Designing a minibinder against a YCII-related domain-containing protein

The target is a YCII-related domain-containing protein from a Chloroflexota bacterium.

Target sequence: MAKYMFLQYVDESKAPRPGTPELQQQIDAFARYLEEVQAAGVFLNGDPCQPSASGFSVTAHDGQAKTTNGPMHPQSPWLNGYFVLDCKDREEAGRWAAKNPAAKGGTVEVHPILSLM

Starting binder sequence: MRGLSREQRERALVQRYTLLWLLFYSQLKAAFASDGDADLTAREVFDAVHDFAVGYLNEKGVSEEMQREIKRRVLEEVLR

Predicted structure:
């Protein structure tokens, strides 16, 4: 068993609008995904981010900090949320990533987390 | 969901739909900014999603009590 961080990258301009079938379809897909990870007992944590434009980066050198506003990468897709799942192995983590709706319209980047305990 | 108490199932349901609503709020806010509607307030974006979210939760049979808790959590995050 190991923890895996799942970073969701999406194209923010393609978010479905209220009153469209696409919004209901996407909500159903994410609801099913969340239900599945909760039912499997693998869900540990997850939060959506605010829009990528609200992000920023800080680089510090010799006691001086430089802040750069906006997403670190200049091109979509951008980070819009994360999950941490407790998976048996990389193969199980890969299966959960493929089921995440963000993998279909964007990308899910998966990182195994070092176990300190 | 076998082995979970009613209380545990209800907490999971509230957690699930709170995260879902916040995710779509964030995506719609970003989409409005991309379309040149960057001046929309957090309240205005929340209201644009609200009627759809209530209809969706009603269709899924989520109780009014749980819907109020979900809305409370979402507003707390959206407004600060």
């Amino acid at each position: 068993m190991a923890k895996y961080m799942f970073l969701q990258y999406v194209d923010e301009s393609k978010a479905p609008r209220p009153g469209t079938p696409e919004l209901q379809q996407q909500i159903d897909a994410f609801a099913r995904y969340l239900e599945e990870v909760q039912a499997a007992g693998v869900f540990l944590n997850g939060d959506p981010c605010q829009p990528s434009a609200s992000g920023f980066s800080v680089t510090a050198h010799d006691g001086q900090a430089k802040t750069t506003n906006g997403p670190m990468h200049p091109q979509s897709p951008w980070l819009n949320g994360y999950f941490v799942l407790d998976c048996k192995d990389r193969e199980e983590a890969g299966r959960w990533a493929a089921k995440n709706p963000a993998a279909k319209g964007g990308t899910v980047e998966v990182h195994p987390i070092l176990s300190l305990m | 969901m076998r082995g979970l108490s009613r209380e545990q199932r209800e907490r999971a349901l509230v957690q699930r739909y709170t995260l879902l609503w916040l995710l779509f709020y964030s995506q719609l806010k970003a989409a409005f900014a991309s379309d040149g509607d960057a001046d929309l307030t957090a309240r205005e974006v929340f209201d644009a999603v609200h009627d759809f979210a209530v209809g969706y939760l009603n269709e899924k049979g989520v109780s009014e009590e749980m819907q109020r808790e979900i809305k409370r959590r979402v507003l707390e995050e959206v407004l600060r």

All structures and binding outcomes here are computed predictions, not measurements.

1. The starting binder, our first baseline, receives Gln15Ala and Asp35Lys. Gln15 hydrogen-bonds to target Gln38 and touches Phe43, while Asp35 forms a salt bridge with target Arg17. The mutations are thought to leave the binder less able to bind. No reliable pose emerges. A lost hydrogen bond or repulsion from Arg17 could be responsible.

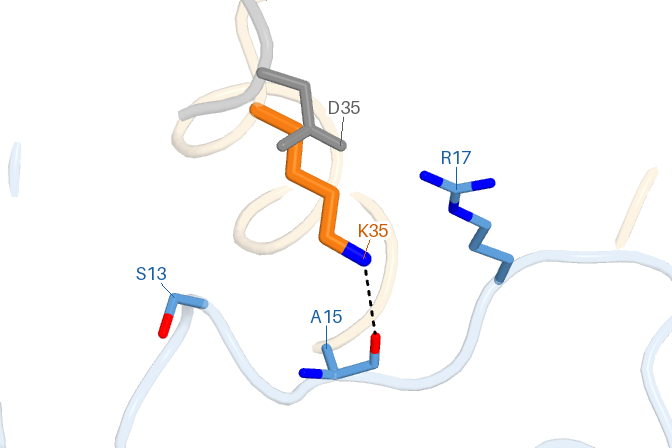
Asp35Lys, with the old side chain gray, the new one orange, and target Ser13, Ala15 and Arg17 blue. Here and below, any dashes link polar atoms that lie close in one sampled model; the description keeps to bonds found in a majority of the models.

2. Phe52Leu changes a ring in the binder's second helix that rests against target Leu23, Gln24 and Ile27. Following this mutation, the binder is predicted to bind more weakly. Its placement is uncertain, but leucine may cover this largely nonpolar patch less fully.

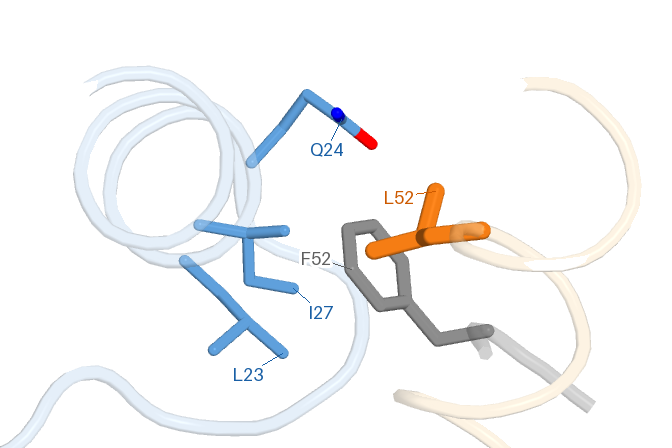
Phe52Leu beside target Leu23, Gln24 and Ile27.

3. Arg16Tyr replaces a first-helix arginine that lies along target Leu34 and Glu35 and hydrogen-bonds to Gln38. The variant loses predicted affinity. Its contacts cannot be assigned, though a rigid ring plausibly fails to reproduce arginine's flexible reach and polar tip.

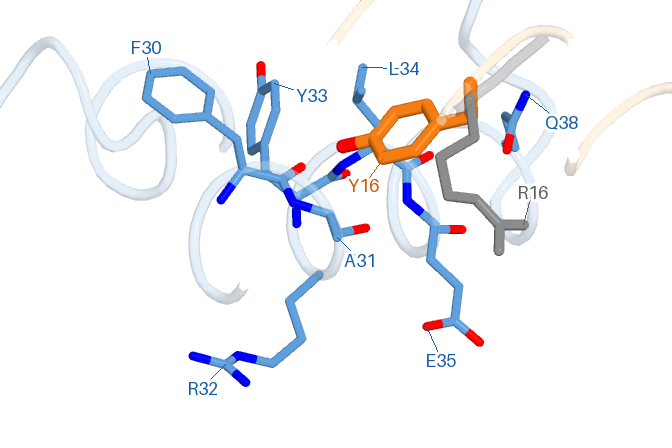
Arg16Tyr, overlaid on the baseline pose, near target Leu34, Glu35 and Gln38.

4. Leu23Tyr and Asp35Tyr alter the binder's contact with target Phe30 and Pro48 and its salt bridge to Arg17, respectively. Computed affinity sinks below the baseline. The model finds no dependable arrangement. Tyrosine may be too bulky at position 23, and it removes the negative charge at 35.

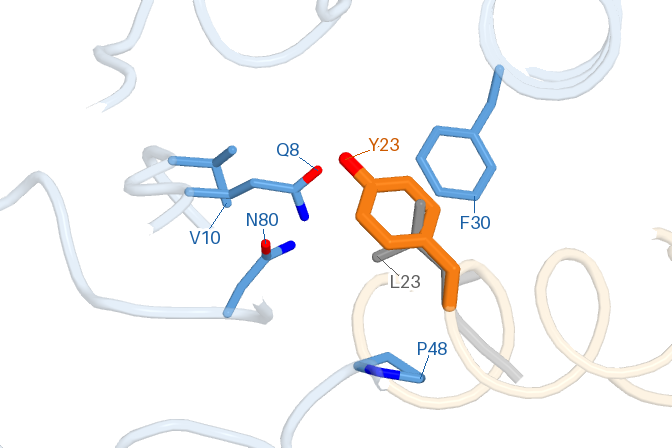
Leu23Tyr among target Phe30, Pro48 and Asn80.

5. Phe52Glu returns to the binder ring that covers target Leu23, Gln24 and Ile27. The modelled grip is looser than before. The pose is unresolved, but placing a carboxylate against nonpolar side chains is likely to be costly.

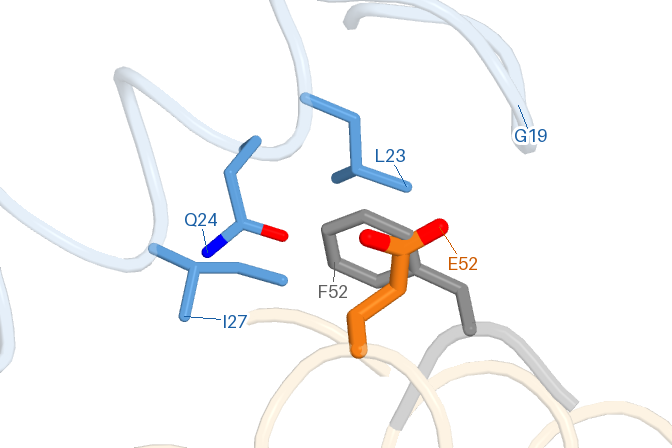
Phe52Glu with target Gly19, Leu23, Gln24 and Ile27.

6. Ala48Val and Tyr56Phe both fall in the second helix. Ala48 has no consistent partner, whereas Tyr56 touches target Gln24, Ile27 and Asp28, hydrogen-bonding to the last. According to the prediction, this variant binds worse than the baseline. Losing the hydroxyl may matter, but with paired mutations and no trustworthy pose, the cause stays open.

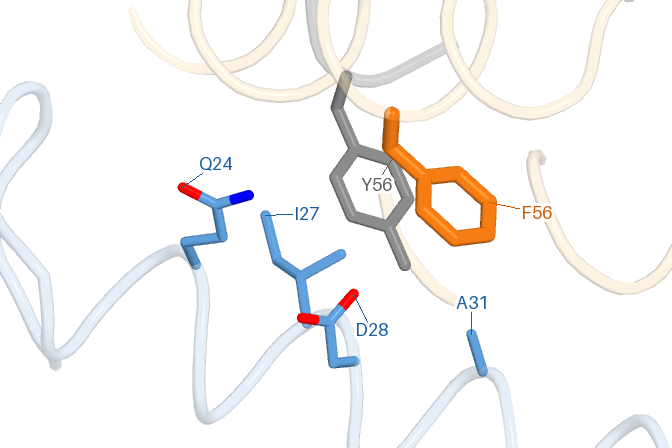
Tyr56Phe, overlaid on the baseline pose, near target Gln24, Ile27 and Asp28.

7. Leu19Phe enlarges a first-helix residue that only grazes target Leu34, Phe43, Gly46, Asp47 and Pro48. The mutation is thought to leave the binder better able to bind. The ring settles against target Leu34, Gly46, Asp47, Pro48 and Phe83, apparently filling a hollow that leucine leaves partly empty. This variant becomes the baseline.

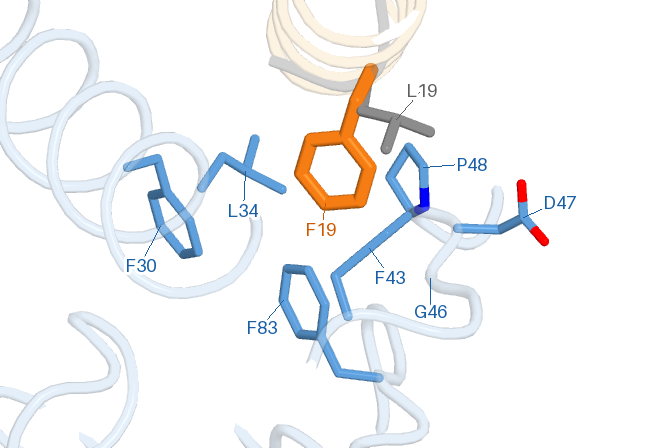
Leu19Phe among target Leu34, Gly46, Asp47, Pro48 and Phe83.

8. Phe19Lys puts a charged chain in place of that ring, between target Leu34, Pro48 and their neighbours. Following this mutation, the binder is expected to bind far more weakly. No clear pose results. Lysine probably sacrifices the ring's broad packing and brings a charge that is hard to bury.

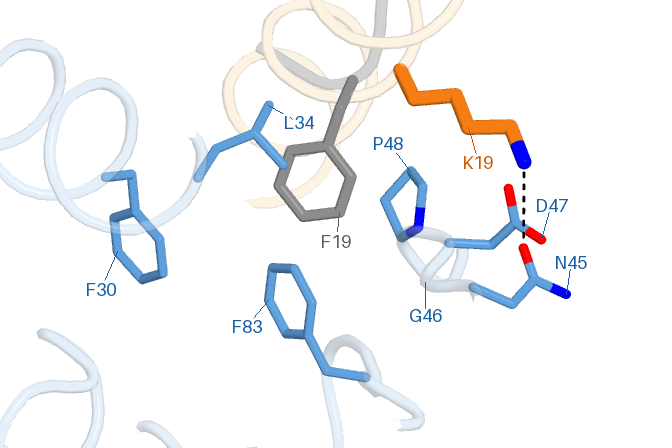
Phe19Lys near target Leu34, Asp47, Pro48 and Phe83.

9. Ala12Lys comes with Leu23Phe. Binder Ala12 hydrogen-bonds through its backbone to target Gln38, and binder Leu23 meets target Phe30 and Pro48. The variant loses a great deal of predicted affinity. Its new contacts are uncertain. Crowding at position 23 would fit the earlier tyrosine result, although the lysine may also contribute.

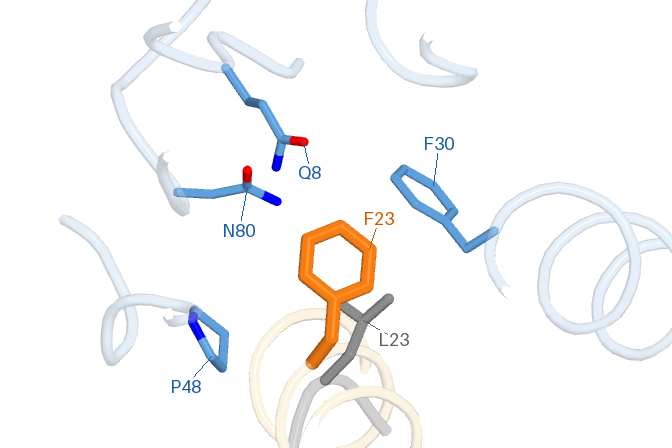
Leu23Phe with target Gln8, Phe30, Pro48 and Asn80.

10. Ala12Leu and Tyr56Phe change the residues that hydrogen-bond to target Gln38 and Asp28, respectively. Computed affinity falls below the baseline. Leu12 keeps the backbone bond and adds packing against Gln38. Phe56 retains target Ile27 but loses Gln24 and Asp28, and binder Lys29 loses its hydrogen bond to target Gln50. These losses may outweigh the added packing.

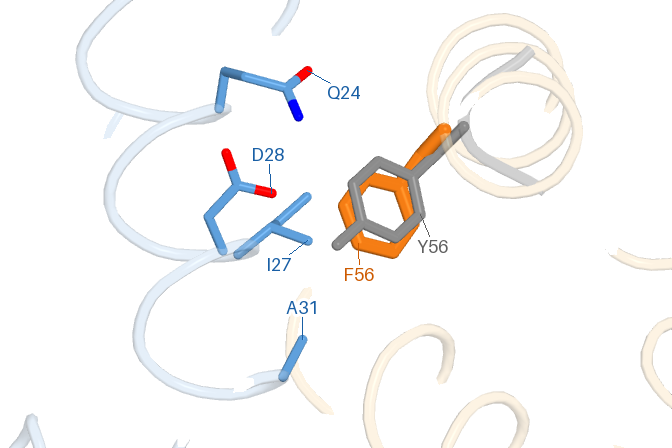
Tyr56Phe beside target Gln24, Ile27, Asp28 and Ala31.

11. Phe24Met and Ser34Arg lie in the first helix. Phe24 touches target Leu23 and Ile27, while Ser34 makes no lasting contact. The modelled grip is far tighter than before. Met24 keeps only Ile27, and Arg34 hydrogen-bonds to the backbone of target Ser13 and Ala15, despite the nearby positive charge of Arg17. Binder Phe19, Leu20 and Gln27 gain contacts with target Phe30, Ile27 and Gln26, respectively. Arginine may add an anchor while flexible methionine lets the helix settle, but their contributions cannot be separated. Both enter the baseline.

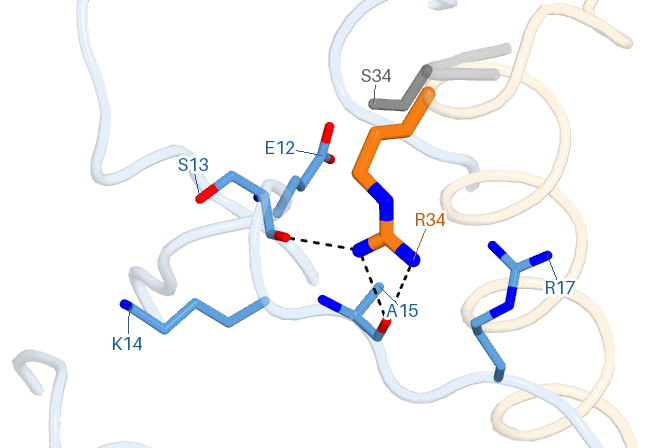
Ser34Arg beside target Ser13, Ala15 and Arg17.

12. Phe19Arg replaces the ring now surrounded by target Phe30, Leu34, Gly46, Asp47, Pro48 and Phe83. According to the prediction, the variant binds far worse than the baseline. Arginine forms a salt bridge with target Asp47 and hydrogen bonds to Asn45 and the Gly46 backbone, while binder Ala12, Leu20 and Leu22 lose contacts. New polar bonds apparently cannot repay the loss of nonpolar packing here.

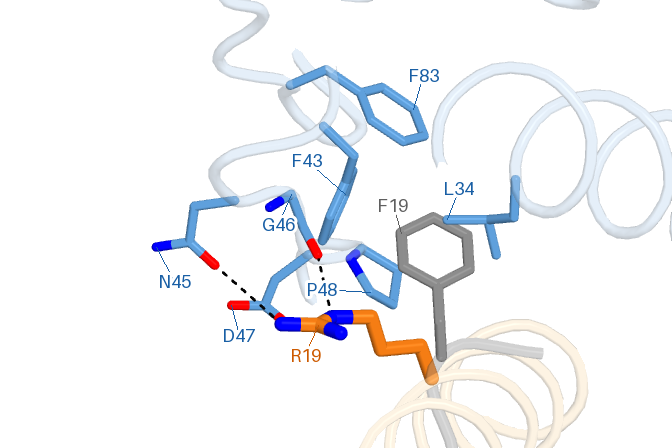
Phe19Arg near target Asn45, Gly46, Asp47 and Pro48.

13. Leu28Ser accompanies Tyr56Phe. Leu28 touches target Pro18 and Leu23, while Tyr56 meets target Gln24 and Ile27 and bonds to Asp28. Computed affinity rises above the baseline. Ser28 keeps Pro18 and Phe56 keeps Ile27. Binder Ala30, Val49 and Phe52 gain packing against target Glu12, Pro18 and Ile27, respectively, although binder Ser26 and Lys60 lose polar contacts. Since Tyr56Phe also appears in two losing variants, the smaller residue at 28 may be what helps, perhaps by letting the helices shift, but no variant isolates it. Both mutations are carried forward.

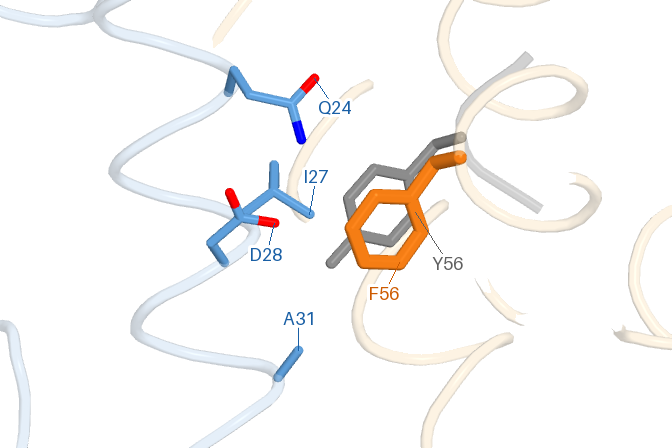
Tyr56Phe with target Gln24, Ile27, Asp28 and Ala31.

14. Leu23Phe and Ala31Ile enlarge two first-helix residues. Binder Leu23 sits against target Ile27, Phe30 and Pro48, and binder Ala31 against target Ala15 and Arg17. The pair is thought to leave the binder far less able to bind. Both positions keep their partners and Phe23 adds target Gln26, but binder Phe19 loses target Phe30, and binder Gln27 loses packing with target Pro16 and Gln26. The extra bulk may displace its neighbours.

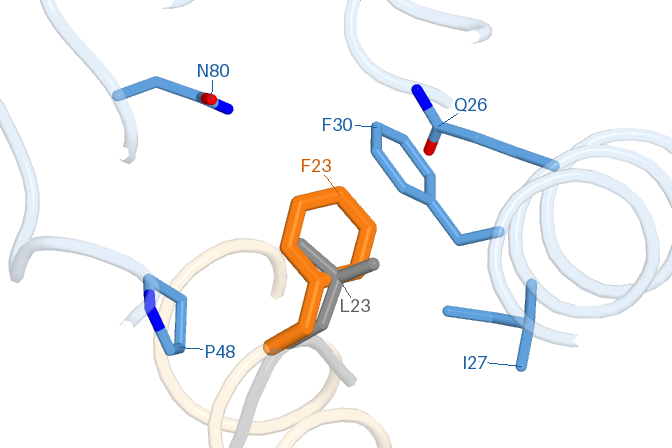
Leu23Phe among target Gln26, Ile27, Phe30 and Pro48.

15. Ala48Leu and Phe52Met alter a residue that brushes target Pro18 and the ring over target Leu23, Gln24 and Ile27. Following these mutations, the binder is predicted to bind about as strongly as before. Leu48 remains peripheral, and Met52 keeps target Leu23 and Gln24, suggesting that methionine can do much of the ring's job in this setting. The baseline is unchanged.

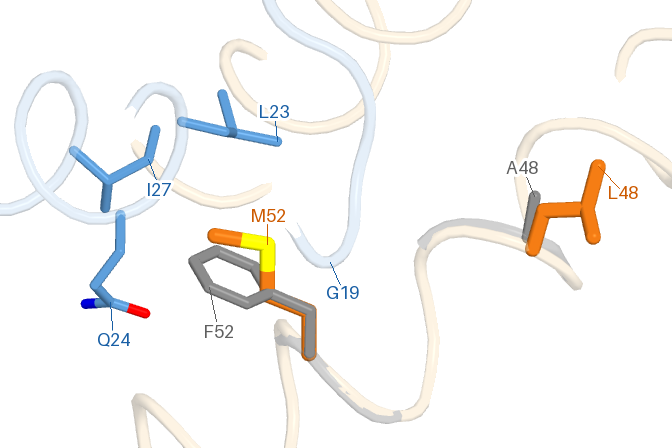
Phe52Met and Ala48Leu with target Gly19, Leu23, Gln24 and Ile27.

16. Arg16His is paired with Ala31Gln. Arg16 contacts target Leu34, Glu35 and Gln38, and binder Ala31 faces target Ala15 and Arg17. The variant loses much of its predicted affinity. His16 touches target Ala31 and Leu34 but misses Glu35 and Gln38, while Gln31 adds target Pro16. Binder Ala12, Phe19 and Leu22 also lose contacts. Shorter reach at 16, crowding at 31, or both may unsettle the helix.

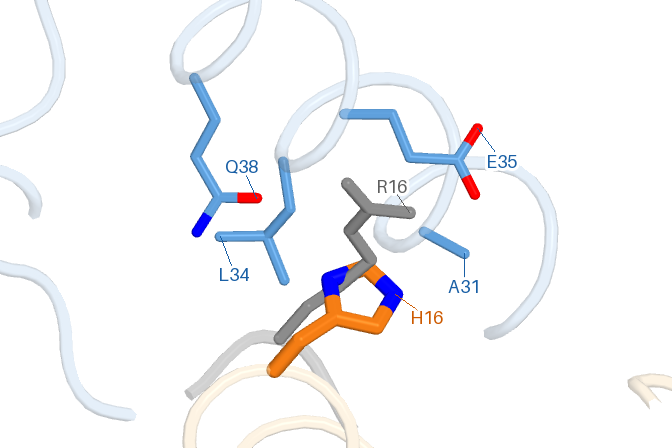
Arg16His beside target Ala31, Leu34, Glu35 and Gln38.

The best design is variant 13, which carries Leu19Phe, Phe24Met, Leu28Ser, Ser34Arg and Tyr56Phe and is predicted to bind far better than the start.

Final binder sequence: MRGLSREQRERALVQRYTFLWLLMYSQSKAAFARDGDADLTAREVFDAVHDFAVGFLNEKGVSEEMQREIKRRVLEEVLR

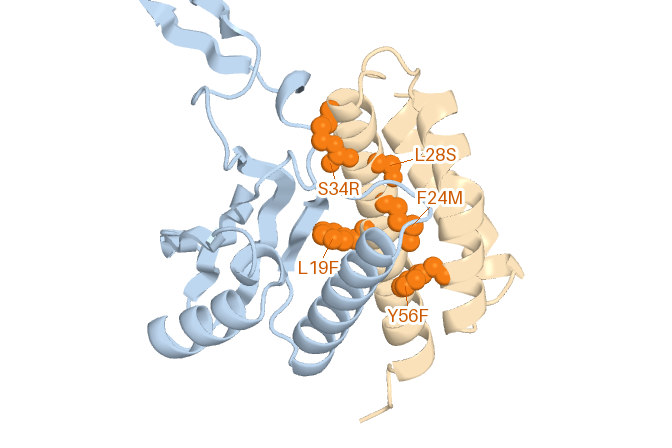
The whole final complex, with the target pale blue, the binder pale orange, and side chains that differ from the start as orange spheres.

The predictions favor a nonpolar core on the binder's first helix, with Phe19, Leu20 and Leu23 covering the surface around target Phe30, Leu34 and Pro48. Phenylalanine at 19 has the clearest support. Polar anchors flank this core: binder Arg16 reaches target Gln38, binder Arg34 meets the backbone of target Ser13 and Ala15, and binder Asp35 pairs with target Arg17. On the second helix, position 52 suits phenylalanine, or perhaps methionine. Binder Met24 with Arg34, and Ser28 with Phe56, are supported only as pairs.

The predictions disfavor positive charge at binder position 19, leucine or glutamate at 52, and tyrosine at 16. Paired mutations also caution against histidine at 16, replacing Asp35, and adding bulk at 23 or 31, where leucine and alanine appear to fit best.